Substitutions in a minibinder against acyl carrier protein

The target is acyl carrier protein from Bacillota.

Target sequence: MEIKEKLLTLFKEILGMDDISETSNIFDMGGSSLTIYKISEQAKERYGLKVNPIDIMTYPTLEKLCLFLEEGTKQKSDDDNITARKNLRNRRRREGV

Starting binder sequence: PNYSEKELYRAVDYIAIFVGYEAAEKIEGKSVEEALEILRKDMDDERARMIGKFAKNFPDPKLTEIVIELAEEFFPDEAEIMRKALN

All structures and binding changes described here are computed predictions, not experimental observations.

Problem. The binder's Ile17, in helix 1, sits against target Ser33, Ile36, Tyr37, Pro53, Ile54 and Met57. How does I17L alter predicted recognition?

Solution. Predicted recognition is essentially unchanged. Leucine reaches the same residues and keeps the backbone hydrogen bond to target Tyr37, probably because it matches isoleucine in size and hydrophobicity. The starting design remains the best design so far.

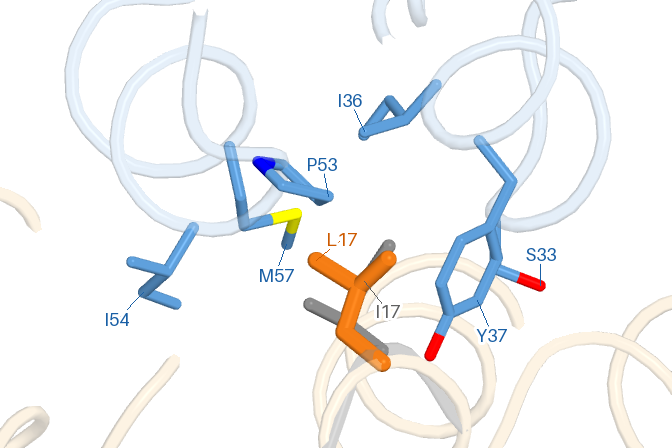
I17L with target Ser33, Ile36, Tyr37, Pro53, Ile54 and Met57, showing the old side chain in gray, the new in orange and the target's residues in blue. The close-ups each come from a single predicted structure, whose polar contacts are dashed; the discussion ignores those that don't recur across predictions.

Problem. The binder's Pro59, in a loop, only grazes target Met57. Does P59Q undermine what the best design so far does well?

Solution. No, predicted binding keeps pace. Glutamine finds no lasting contact, suggesting that this position contributes little. The substitution is not kept.

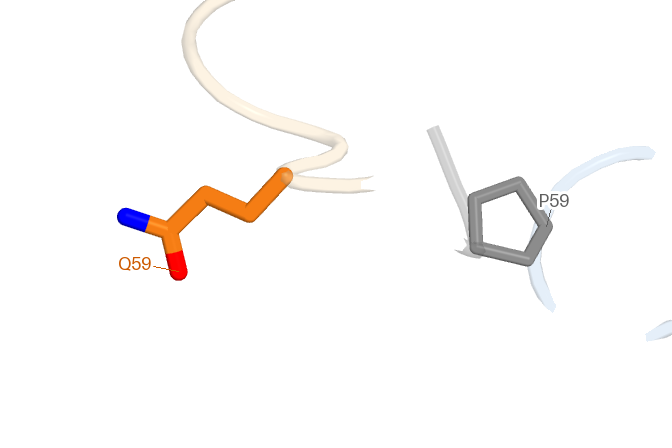
P59Q, with no target residue near enough to draw.

Problem. The binder's Ile17 lies in the largely hydrophobic patch that includes target Ile36 and Met57. What affinity change is expected for I17Y?

Solution. A decrease is expected. The binder shifts, and tyrosine retains target Tyr37, Pro53 and Ile54 but loses Ser33, Ile36, Met57 and the backbone hydrogen bond. A site that accepts isoleucine and leucine seems too tight for this ring. Ile17 stays.

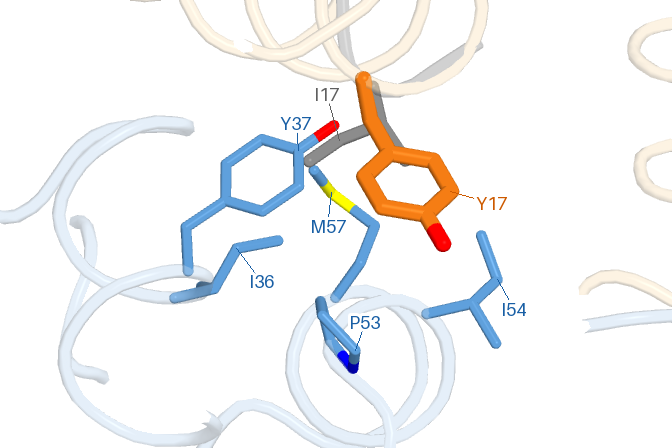
I17Y with target Ile36, Tyr37, Pro53, Ile54 and Met57.

Problem. The binder's Ala24, in helix 2, rests against target Ser33, Leu34 and Tyr37. Does predicted binding survive A24L intact?

Solution. No, it is predicted to weaken greatly. The variant cannot be placed reliably on the target, so its contacts are unknown. Leucine probably needs more room than alanine's methyl group occupies, and it is discarded.

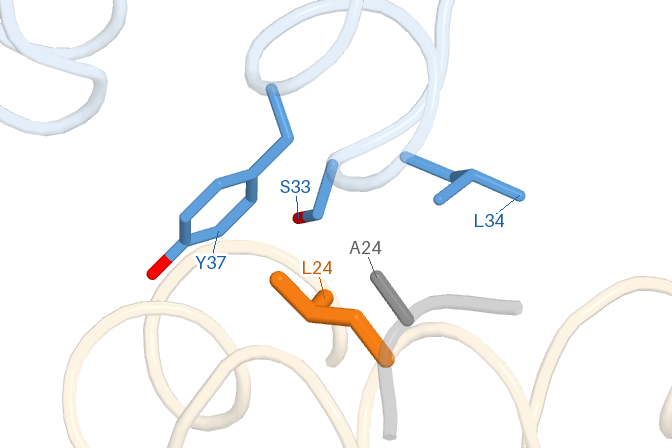
A24L with target Ser33, Leu34 and Tyr37.

Problem. The binder's Glu25, in helix 2, touches target Leu34. Suppose E25Y is introduced: what happens to binding?

Solution. Predicted binding stays put. Tyrosine also leans on Leu34 and finds no other partner, so the ring apparently adds little to what glutamate's carbon chain supplies. Glu25 stays.

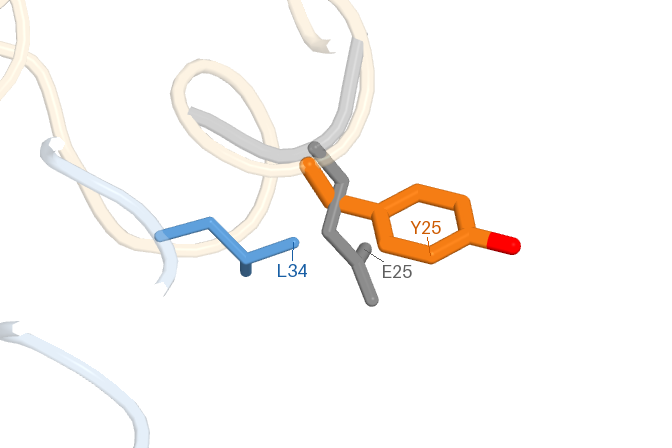
E25Y with target Leu34.

Problem. The binder's Ala24 presents a methyl group to target Ser33, Leu34 and Tyr37. What effect does A24E have on how well the binder recognises the target?

Solution. Predicted recognition suffers badly, and no dependable binding arrangement emerges. Burying a charge may be costly, but uncharged leucine also fares poorly, making size the likelier shared cause. Alanine is retained.

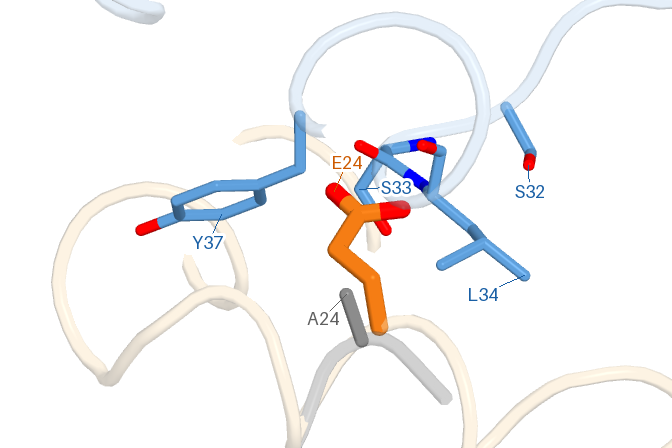
A24E with target Ser32, Ser33, Leu34 and Tyr37.

Problem. The binder's Glu25 meets the target at Leu34. How does E25W alter predicted recognition?

Solution. Predicted recognition is about the same. Tryptophan still touches Leu34, although the binder shifts and its Arg10 loses a salt bridge to target Asp28. Position 25 seems open enough to accommodate large rings without profiting from them. The substitution is dropped.

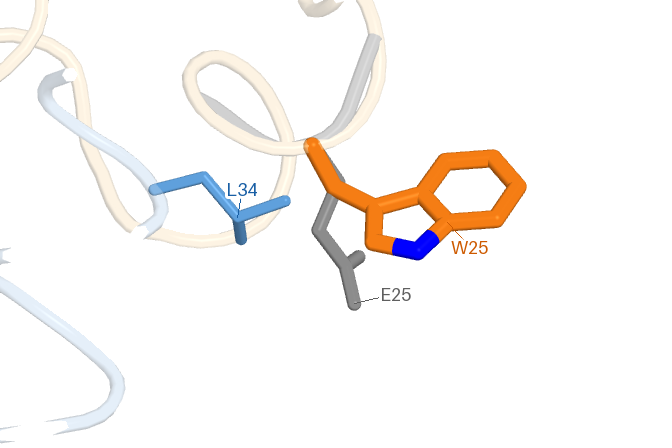
E25W with target Leu34.

Problem. The binder's Ala16, in helix 1, only brushes target Ser33 and Tyr37. Does A16Y undermine what the best design so far does well?

Solution. Yes, predicted binding is weaker. Tyrosine itself remains marginal to the interface, while the binder's Gly20 gains a backbone hydrogen bond to target Tyr37 and its Pro59 meets target Pro60. These contacts do not explain the decline. Ala16 stays.

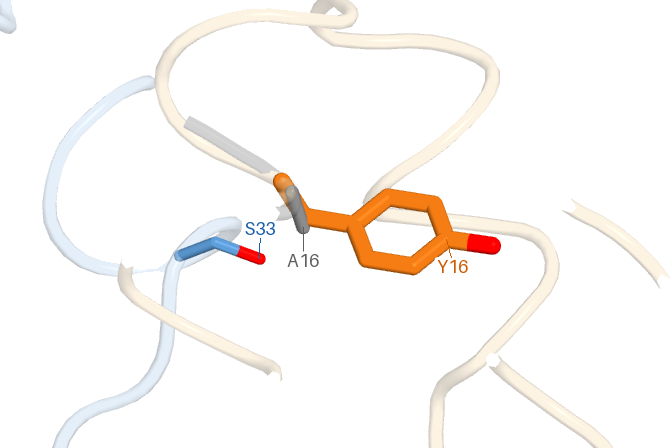
A16Y with target Ser33.

Problem. The binder's Phe18, in helix 1, covers target Ile54 and Met57. What affinity change is expected for F18W?

Solution. None to speak of is predicted. Tryptophan keeps Ile54 but not Met57, and nearby contacts rearrange: the binder's Ile17 also leaves Met57, while its Arg10 reaches that residue and its Tyr14 reaches Ile54. Gains and losses may cancel. Phe18 is retained.

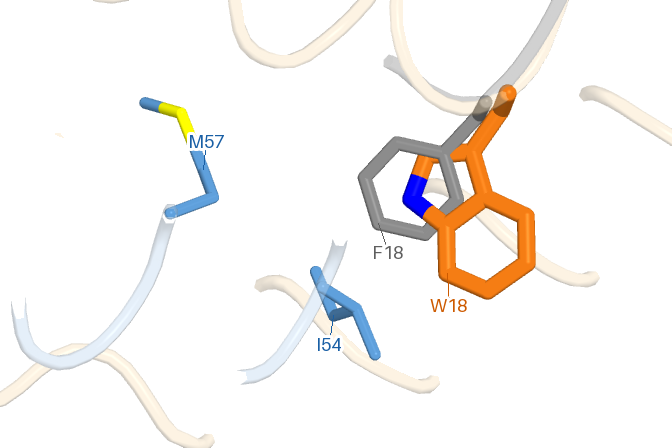
F18W with target Ile54 and Met57.

Problem. The binder's Glu28, in a loop, hydrogen bonds to target Ser32 and lies against Leu34. Does predicted binding survive E28L intact?

Solution. Yes, it is predicted to hold. Leucine cannot make the side-chain hydrogen bond and only skims both residues, and the binder's Tyr21 loses its hydrogen bond to target Glu41. These bonds appear dispensable, perhaps because water can replace them. The substitution is not kept.

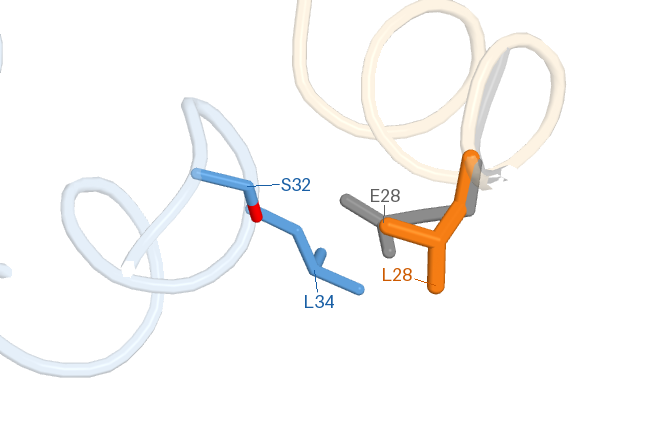
E28L with target Ser32 and Leu34.

Problem. The binder's Tyr14, in helix 1, contacts target Phe27 and Met57 and hydrogen bonds to the Met57 backbone. Suppose Y14R is introduced: what happens to binding?

Solution. Predicted binding hardly moves. Arginine keeps only Phe27, and the binder's Lys6 and Arg10 lose their salt bridges to target Asp28. Tolerance of these losses suggests that neither the tyrosine ring nor that charge pairing is essential. Tyr14 stays.

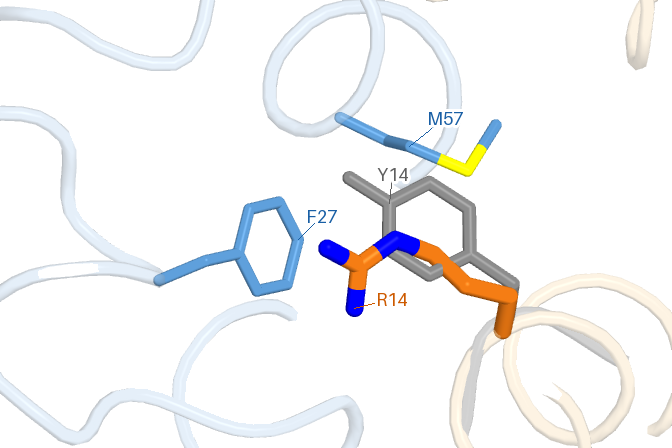
Y14R with target Phe27 and Met57.

Problem. The binder's Ala24 faces target Ser33, Leu34 and Tyr37. What effect does A24Y have on recognition of the target?

Solution. Predicted recognition suffers severely, with no trustworthy placement of the binder. As with leucine and glutamate, the larger side chain probably keeps helix 2 from settling against the target. It is discarded.

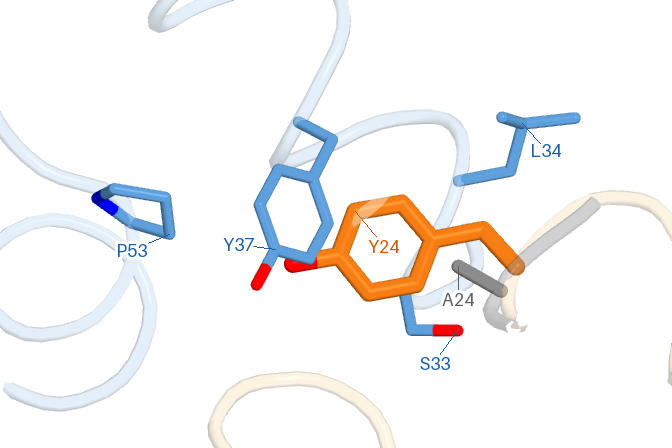
A24Y with target Ser33, Leu34, Tyr37 and Pro53.

Problem. The binder's Arg10, in helix 1, lies against target Phe27 and forms a salt bridge with Asp28. How does R10V alter predicted recognition?

Solution. Predicted recognition improves. Valine keeps Phe27 and gives up the salt bridge. Elsewhere, the binder's Pro59 meets target Pro60, and its Tyr21 loses the hydrogen bond to target Glu41. A compact hydrophobic group may suit the Phe27 ring better than a long, flexible, charged one. R10V is carried forward in what is now the best design so far.

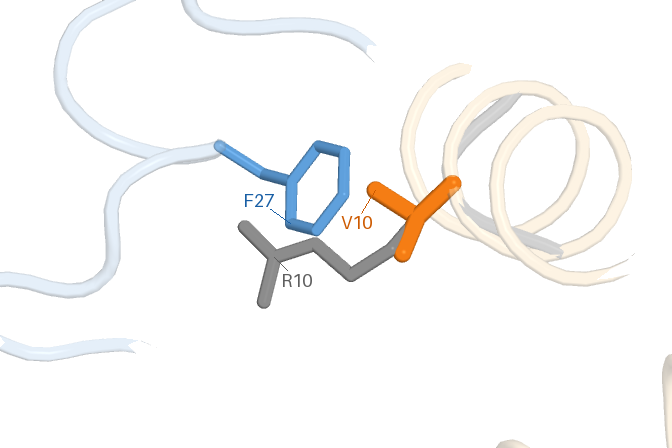
R10V with target Phe27.

Problem. The binder's Glu73, in helix 5, has no persistent contact with the target. Does E73K undermine what the best design so far does well?

Solution. No, predicted binding keeps pace. Lysine makes no lasting contact either, so the charge reversal is probably too remote to matter. It is not kept.

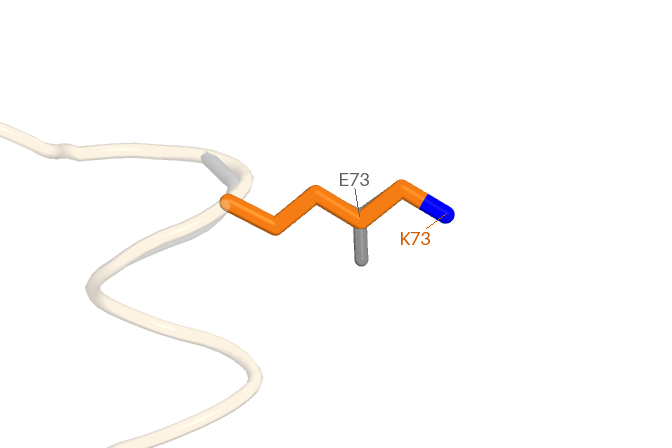
E73K, with no target residue near enough to draw.

Problem. The binder's Asp13, in helix 1, nestles against target Phe27, Ser32 and Ser33, hydrogen bonding to the Ser33 side chain and backbone. What affinity change is expected for D13K?

Solution. A large decrease is expected. Lysine keeps Phe27, hydrogen bonds to the target's Gly31 backbone and bonds to Ser33 through its own backbone, but aspartate's side-chain bonds are gone. The binder's Ala24 also loses target Leu34. Ser33 lies at the start of a target helix, where exposed backbone NH groups favor a short, negative acceptor, a role lysine is unlikely to fill. Asp13 stays.

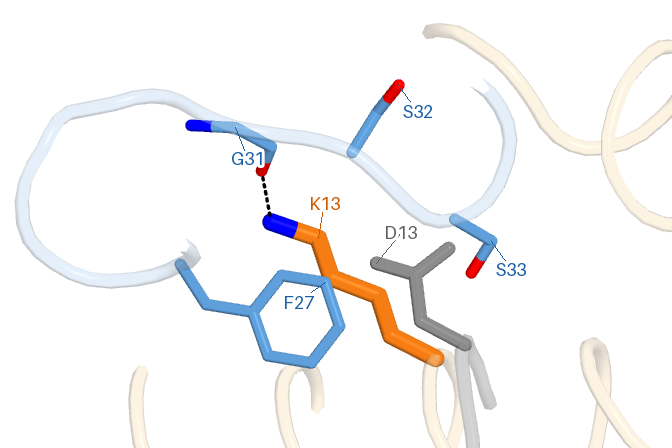
D13K with target Phe27, Gly31, Ser32 and Ser33.

Problem. In the best design so far, the binder's Tyr21, in helix 2, rests on target Leu34 and Tyr37. Does predicted binding survive Y21K intact?

Solution. Yes, it is predicted to stay level. Lysine keeps both partners and adds a salt bridge with target Glu41. Its carbon chain probably stands in for the ring, while the charge pair brings little net gain. Tyr21 is retained.

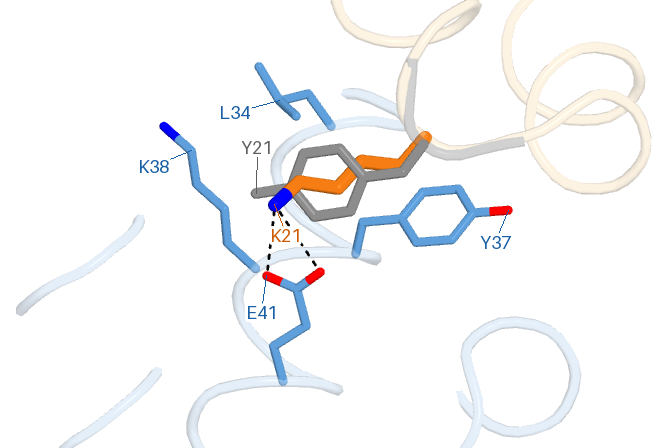
Y21K with target Leu34, Tyr37, Lys38 and Glu41.

Problem. The binder's Ala24 sits close to target Ser33, Leu34 and Tyr37. Suppose A24I is introduced: what happens to binding?

Solution. Predicted binding decreases. Isoleucine touches the same residues, but the binder shifts: its Asp13 loses target Ser32, and its Ile17 loses target Ile36 and the backbone hydrogen bond to Tyr37. Extra bulk seems to be accommodated only by disturbing the central contacts. Ala24 stays.

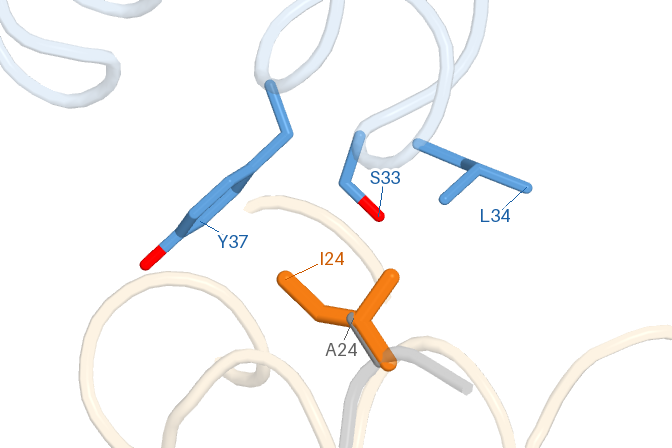
A24I with target Ser33, Leu34 and Tyr37.

Problem. The binder's Phe54, in helix 4, touches target Ile54. What effect does F54H have on recognition of the target?

Solution. Predicted recognition improves. Histidine touches the same residue, and no other contact changes, so the contacts leave the gain unexplained. A smaller, more polar ring may simply sit more comfortably here. F54H is carried forward.

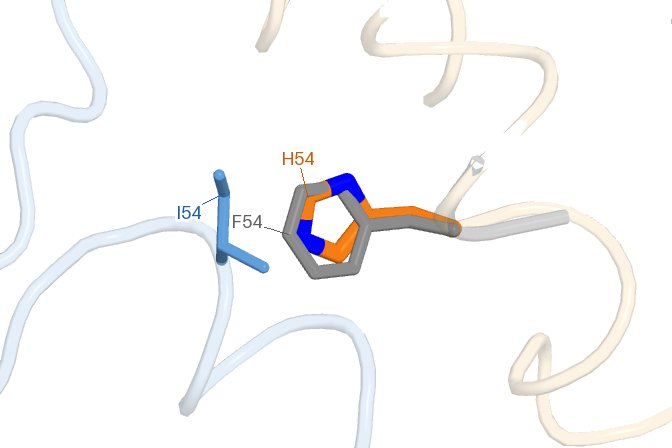
F54H with target Ile54.

The best design overall is R10V/F54H, which is predicted to bind much better than the starting design.

Final binder sequence: PNYSEKELYVAVDYIAIFVGYEAAEKIEGKSVEEALEILRKDMDDERARMIGKHAKNFPDPKLTEIVIELAEEFFPDEAEIMRKALN

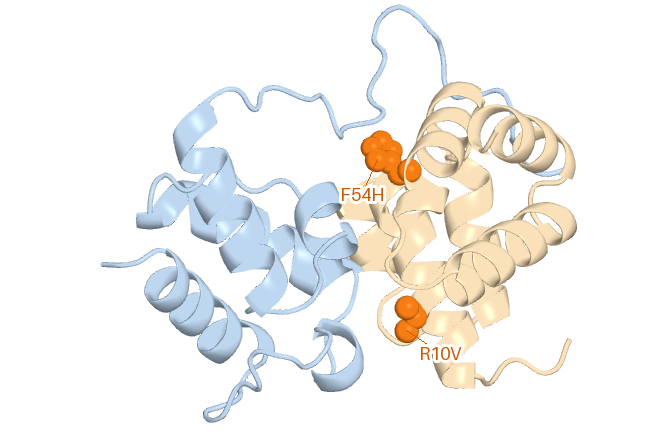
The whole final complex, with the target in pale blue, the binder in pale orange and the R10V/F54H side chains as orange spheres.

The predictions favor an interface built around binder positions 13, 17 and 24. Position 13 suits a short hydrogen-bond acceptor, aspartate, at target Ser33. Position 17 suits isoleucine or leucine in the patch around target Ile36, Tyr37, Pro53 and Met57. Position 24 suits alanine against target Ser33, Leu34 and Tyr37, with every larger residue tried faring worse.

Around this center, the predictions favor valine at binder position 10 against target Phe27, and histidine at position 54 against target Ile54. Binder positions 14, 18, 21, 25 and 28 add contacts but tolerate the replacements tried, and salt bridges to target Asp28 or Glu41 bring no evident advantage. The changes to avoid, on these predictions, are added bulk at position 24, lysine at 13, and tyrosine at 16 or 17.